The target is a nucleotidyl transferase AbiEii/AbiGii toxin family protein from Gordonibacter sp.

Target sequence: GLPSSYEDIVLFTKTLEEILADKLEAFACSTHIRYRDIWDMQWLMRRPTIDLEEACVLRMRKEIDYNETKTFAKGVLRLRKELPQIIEGEEFTRQMKRFLPLDQFDRTIGRAPFRAALIENMRELYERCTASF

Starting nanobody, numbered sequentially along the chain: QVQLVESGGALVQPGGSLRLSCAASGRTVSEGNMRWYRQAPGKEREWVAYILSRDGLTLYEDSVKGRFTISRDDARNTVYLQMNSLKPEDTAVYYCAARYKTEDTLEDYWGQGTQVTVSS

This is the structural model for those sequences.
């Protein structure tokens, strides 16, 4: 096996697709709202070289590897209903204002068109990433 | 100049088997995320199977799991789709697709398609 310091190096080399896959799973399957994951996912989704379909495949493979079918799909159904309320909610705005520099917030989460696109883009990605495309 | 050329489409009886081939040129199949899609008449194109560049990881659409197998042969620069236990609903034009990363973006390439017809 690799030395402990080498294991840290290997984990640092996770691709953007692997990171997005992990966040998609965690956000959909969590019992509480992970507000910062919304920011992370929107940032990842906007990278010019990110392969969103690869992220979906990686997410689906983790479900198969862990023998955990349907948990993600149930989360996606819940999020389709709840995601607009979450992103347009006062708590999301408050969390993002505390998390982000003001100028960055104003250019992104603070803008209604940005939030509308975020809702739609996340819904589309989650639907693509379910086993039942 | 990446080119993908599918072959192997045919008319087969239900329960039959067929293997599709996707010969690539310009880039190696191991460098790309390789895919099979299909499009039935009057329907939207849907994914069928993926094989990822990074580690050869495969994934299948639910209705083909256990019946279809995607694979690649790096020496022949070819991706295959082995289709067993074929059903009439598998009737479609099958497309091979490749996605490659550049420094700045993703590049998608598509083959011309090959017709599979499952009919008694």
């Amino acid at each position: 096996g690799l030395p402990s310091s080498y294991e840290d190096i290997v984990l640092f080399t996770k691709t953007l697709e692997e990171i997005l896959a992990d966040k998609l799973e965690a956000f959909a399957c969590s019992t509480h709202i992970r507000y910062r994951d919304i920011w992370d996912m929107q940032w990842l989704m906007r990278r010019p070289t990110i392969d969103l379909e690869e992220a979906c495949v990686l997410r689906m493979r983790k479900e198969i590897d862990y023998n955990e079918t349907k948990t993600f799909a149930k989360g996606v159904l819940r999020l389709r209903k709840e995601l607009p309320q979450i992103i347009e909610g006062e708590e999301f705005t408050r969390q993002m204002k505390r998390f982000l520099p003001l100028d960055q917030f104003d250019r992104t989460i603070g803008r209604a068109p940005f939030r509308a696109a975020l809702i739609e883009n996340m819904r589309e990605l989650y639907e693509r990433c379910t086993a039942s495309f | 100049q990446v080119q993908l050329v599918e072959s192997g489409g045919a008319l087969v009886q239900p329960g039959g088997s067929l293997r599709l081939s996707c010969a690539a040129s310009g880039r190696t199949v191991s460098e790309g995320n390789m895919r099979w899609y299909r499009q039935a008449p009057g329907k939207e194109r849907e994914w069928v199977a993926y094989i990822l560049s990074r580690d050869g990881l495969t994934l299948y659409e639910d209705s083909v799991k256990g019946r279809f197998t995607i694979s690649r042969d790096d020496a022949r620069n070819t991706v295959y789709l082995q289709m067993n236990s074929l059903k009439p609903e598998d009737t479609a034009v099958y497309y091979c697709a490749a996605r490659y990363k550049t420094e700045d973006t993703l590049e998608d390439y598509w083959g011309q398609g090959t017709q599979v017809t499952v009919s008694s």

All structures and outcomes here are computed, with effects on binding inferred from models of the complex and not measured.

## Round 1: L52Y/R54S

The CDR2 swaps L52Y/R54S come out far behind the starting design, the initial reference, in the prediction. Binder L52 rests against target E54 and V57, and binder R54 forms a salt bridge with target E18. The variant cannot be placed reliably, so its contacts are unknown. Tyrosine may crowd the site, and serine removes a complementary charge, but the effects are not separated.

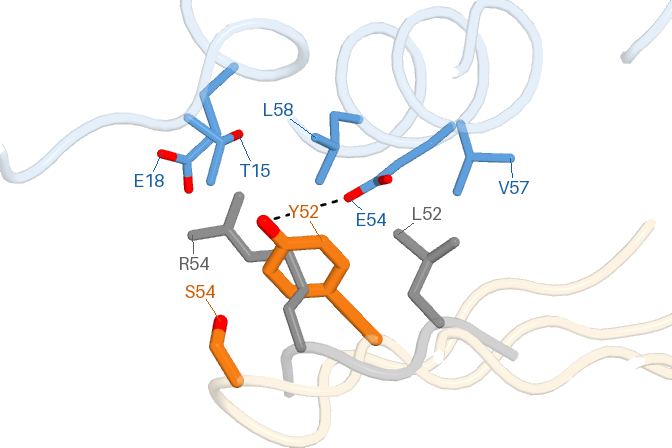
L52Y/R54S near target E18, E54 and V57, with old side chains in gray, new ones in orange and target residues in blue. In every panel, a dashed line is a polar contact in that particular model; a bond that most other predictions lack is treated as absent in the text.

## Round 2: E103H/L106S

With E103H/L106S in CDR3, the nanobody is a much poorer predicted binder. In the reference, E103 only grazes target T49, whereas L106 lies against target T49 and D51. The variant has no dependable binding geometry. Loss of leucine's nonpolar bulk is the likelier cause, although histidine may contribute.

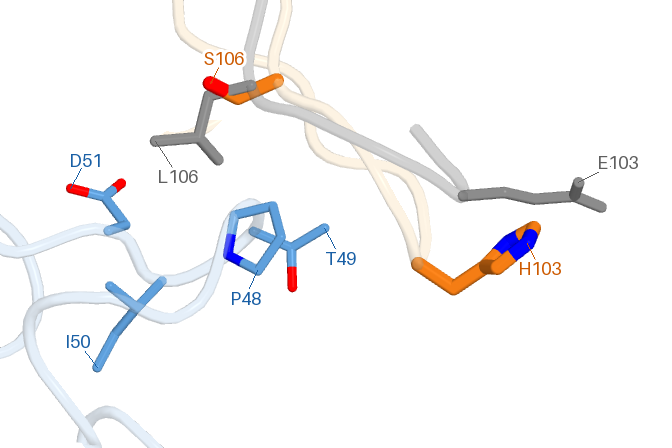
E103H/L106S, overlaid on the reference pose, beside target P48, T49, I50 and D51.

## Round 3: S53A/T105G

S53A/T105G comes out ahead in the prediction and becomes the reference. Binder position 53, in CDR2, makes no consistent contact as serine or alanine, and position 105, in CDR3, brushes target P48 and T49 before and after. The contacts do not explain the gain, which might reflect altered loop conformations.

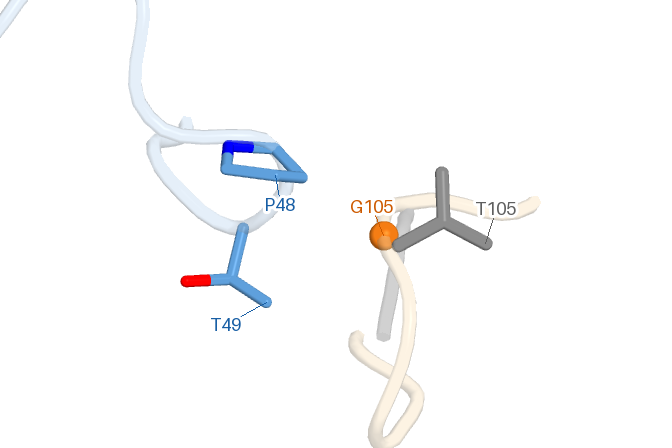
T105G beside target P48 and T49.

## Round 4: Y50F/R99S

The prediction puts Y50F/R99S far behind the reference. Phenylalanine keeps the CDR2 ring against target E53 and V57 and also meets target E54, but lacks the hydroxyl that hydrogen-bonds to E53. In CDR3, R99's salt bridges to target D51 and E53 give way to a faint touch of serine on D51. The nanobody shifts, and its R35 loses a salt bridge to target E53, suggesting that these polar interactions support one another.

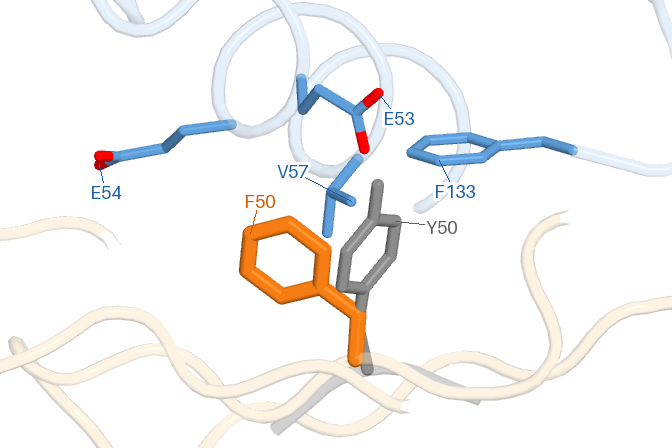
Y50F with target E53, E54, V57 and F133.

## Round 5: D104P/G105N

D104P/G105N yields a much poorer predicted binder. Both CDR3 positions lose their light contact with target P48 and T49, while binder K101 gains a salt bridge to target E54. Such small losses hardly account for the outcome. Introducing a rigid proline and removing a flexible glycine may restrict the loop to less suitable shapes.

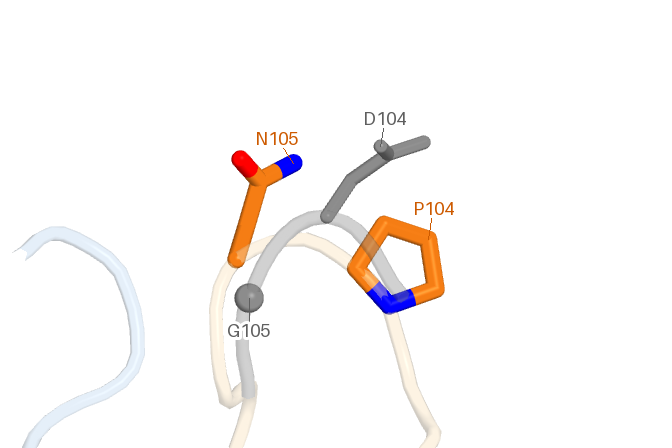
D104P/G105N, with the reference binder overlaid on the new pose and no target residue close enough to draw.

## Round 6: R35F/L59V

R35F/L59V falls behind in the prediction. Binder R35, in CDR1, pairs with target E53, whereas phenylalanine finds no lasting contact. The hydrogen bond from binder Y37 to the same glutamate also disappears, although binder R54 gains a salt bridge to target E54. Valine at binder position 59 preserves leucine's contacts with target V57 and M60, so the losses around target E53 are the more plausible cause.

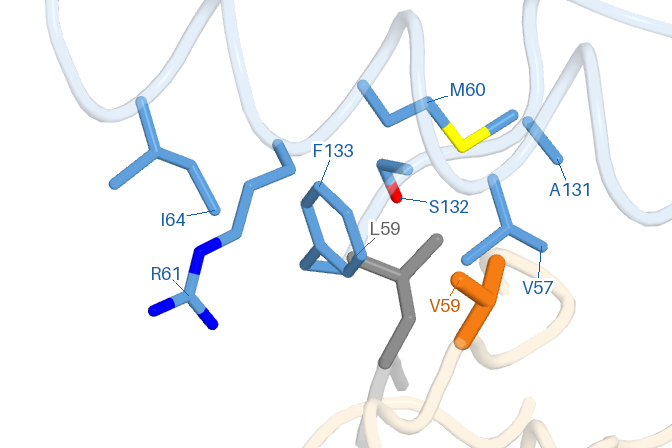
L59V among target residues including V57, M60, R61 and I64.

## Round 7: L57V/T102I

L57V/T102I gives a better predicted binder, and both swaps are carried forward. Binder residue 57, in CDR2, leans on target R61 as either leucine or valine, and residue 102, in CDR3, still only skims target T49. The unchanged partners offer no clear explanation, and neither swap can be credited alone.

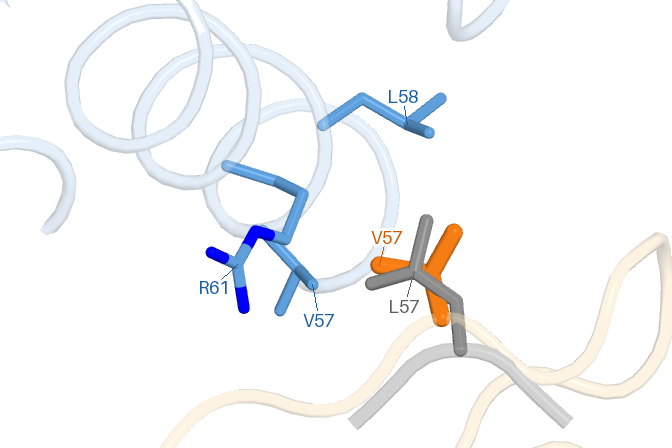
Binder L57V beside target V57, L58 and R61.

## Round 8: Y50A/R99K

Y50A/R99K lands far behind in the prediction. In the current reference, Y50 sits against target E53, V57 and F133, and R99 lies along target D51 and forms a salt bridge with it. Modelling gives no trustworthy placement for the variant. Alanine removes the aromatic surface, and lysine, though still positive, may not reproduce arginine's reach and hydrogen-bonding geometry.

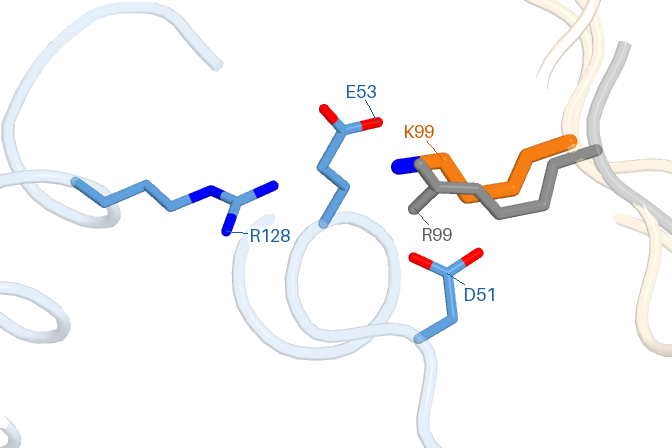
R99K with target D51, E53 and R128.

## Round 9: N33Y/R99K

The N33Y/R99K variant is a far poorer predicted binder than the reference. Binder N33, in CDR1, hydrogen-bonds to target D51 and E54, sharing D51 with binder R99. After the swaps, the nanobody's position is uncertain. Tyrosine may be too large for this polar site, but the accompanying lysine prevents a firm assignment.

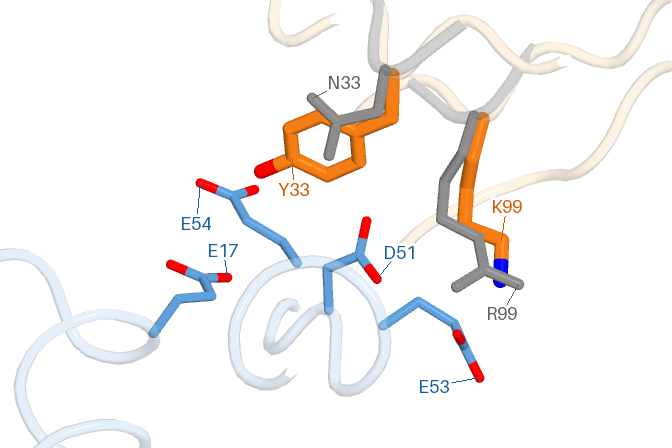
N33Y/R99K, superimposed on the reference pose, near target E17, D51, E53 and E54.

## Round 10: T28P/D55G

T28P/D55G moves ahead in the prediction and takes over as the reference. Neither binder position, 28 in CDR1 or 55 in CDR2, touches the target consistently before or after, so any benefit is presumably indirect. Proline can stiffen a loop, while glycine can ease a turn and here removes a negative charge from a binder facing an acidic surface.

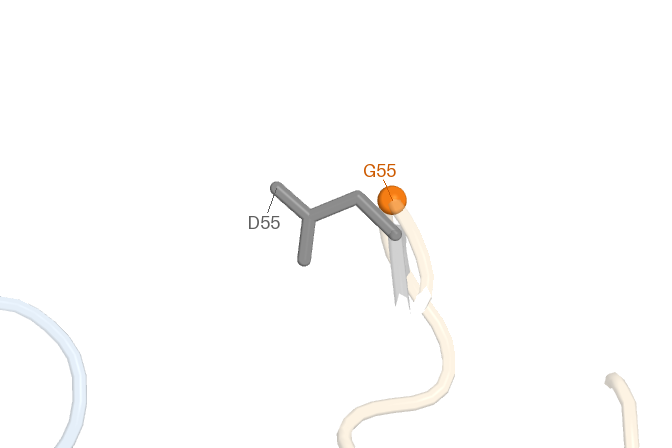
D55G, with no target residue near enough to be shown.

## Round 11: N33Y/Y50W

Combining N33Y/Y50W makes a much poorer predicted binder. Tyrosine at binder position 33 contacts target D51 but gives up asparagine's hydrogen bonds to target D51 and E54. Tryptophan at position 50 covers target E53, V57 and F133, but loses the hydrogen bond that Y50 makes to E53 in this reference. Larger rings appear to be a poor exchange for well-placed polar groups.

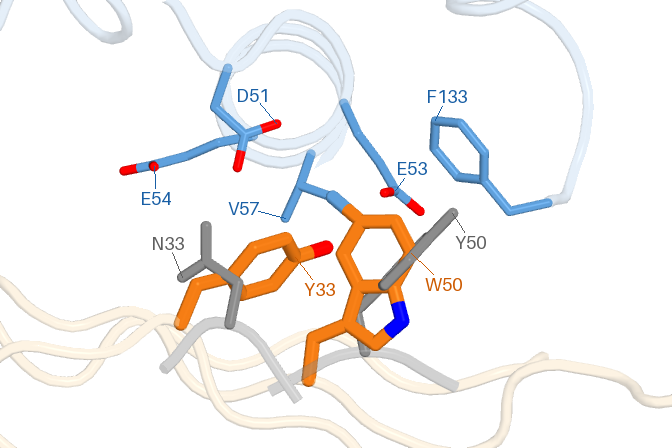
N33Y/Y50W with target D51, E53, E54, V57 and F133.

## Round 12: R99V/E103Q

R99V/E103Q trails the reference by a wide margin in the prediction. Binder R99 forms salt bridges with target D51 and E53, while binder E103 scarcely reaches target T49. No convincing arrangement emerges for the variant. Short, uncharged valine cannot pair with carboxylates, which makes it the stronger suspect.

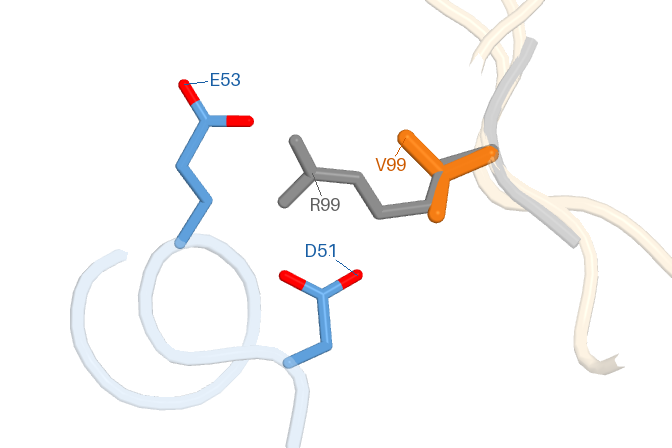
R99V, overlaid on the reference pose, beside target D51 and E53.

## Round 13: N33Y/T58E

In the prediction, N33Y/T58E comes out far behind. The reference hydrogen-bonds to target D51 and E54 through N33, and to target R61 through the backbone of T58. The variant's placement is too uncertain to assign contacts. A backbone bond could survive a side-chain swap, and every variant with N33Y fares badly, so suspicion falls on tyrosine, although it is not tested alone.

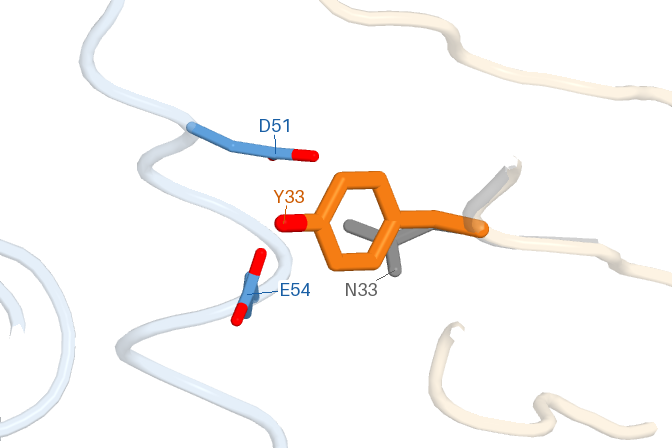
N33Y, superimposed on the reference pose, near target D51 and E54.

## Round 14: L52N/R54K

A much poorer predicted binder results from L52N/R54K. Binder L52 nestles against target E54, V57 and L58, while binder R54 touches target T15 and pairs with target E18. The variant finds no well-defined position. Together with round 1, this suggests a need for an aliphatic residue at 52, arginine at 54, or both.

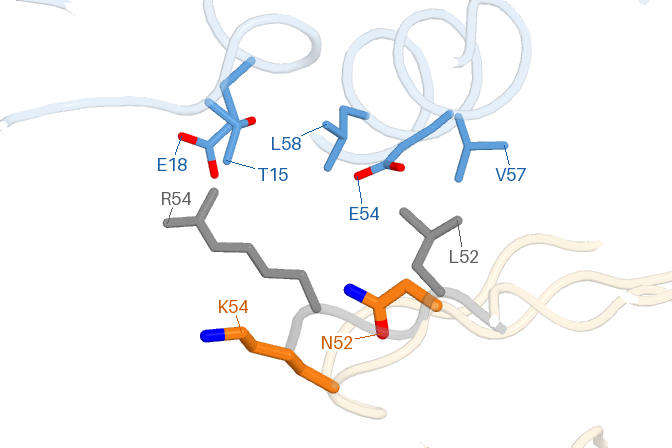
L52N/R54K, overlaid on the reference pose, with target T15, E18, E54, V57 and L58.

## Round 15: G105Y/L106I

G105Y/L106I comes out behind the reference in the prediction. Tyrosine at binder position 105 only brushes target T49 and loses glycine's light touch on target P48. Isoleucine at 106 keeps leucine's contacts with target T49 and D51 and adds target I50. These contacts do not explain the decline, though a less flexible loop is one possibility.

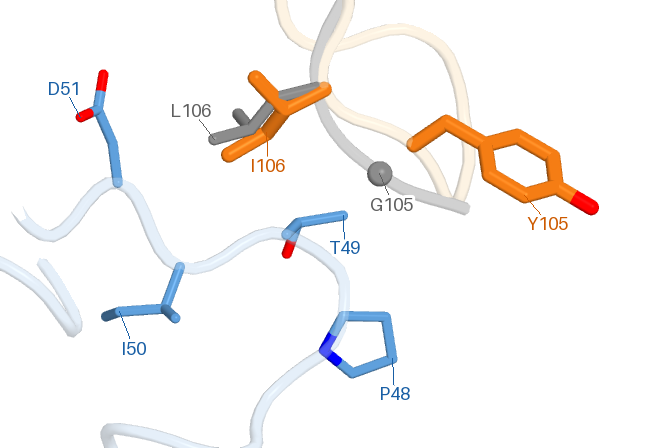
G105Y/L106I beside target P48, T49, I50 and D51.

## The resulting design

The best design is the round 10 reference, carrying T28P/S53A/D55G/L57V/T102I/T105G. It is a much better predicted binder than the starting nanobody, and its interface is modelled with confidence.

Final sequence: QVQLVESGGALVQPGGSLRLSCAASGRPVSEGNMRWYRQAPGKEREWVAYILARGGVTLYEDSVKGRFTISRDDARNTVYLQMNSLKPEDTAVYYCAARYKIEDGLEDYWGQGTQVTVSS

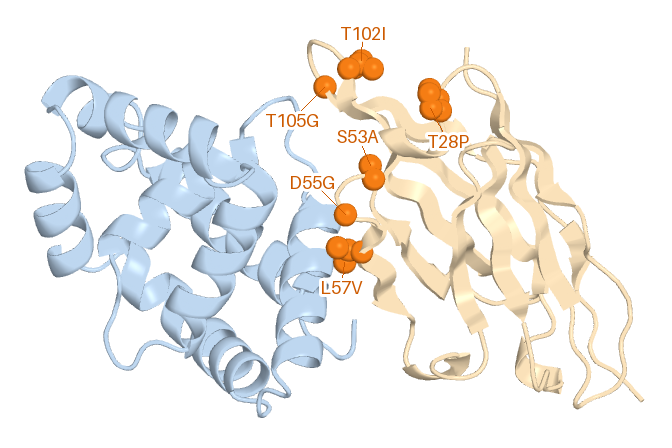
The final complex, with the target in pale blue, the binder in pale orange and side chains that differ from the start as orange spheres.

## What the predictions favor

The predictions favor a binder that meets the target's acidic D51, E53 and E54 with positive charges and hydrogen-bond donors: arginines at binder positions 35 and 99, a compact asparagine at 33, and tyrosines at 37 and 50. Binder R54 and K101 extend this charge matching to target E18 and E17, respectively.

Nonpolar side chains complete the modelled interface. Binder L52 and L59 cover the target helix around V57, L58 and M60, binder W47 meets target F133, and binder L106 rests on target T49 and D51. Binder V57 and the backbone of T58 engage target R61.

Because all swaps come in pairs, individual preferences remain inferences. The predictions argue against bulk at binder position 33, polar replacements for L52 or L106, proline at 104 combined with loss of G105, and replacing R35, Y50, R54 or R99. Even pairs that exchange arginine for lysine fare poorly. The favored designs leave the polar core intact and vary residues at the edge of the interface or outside it.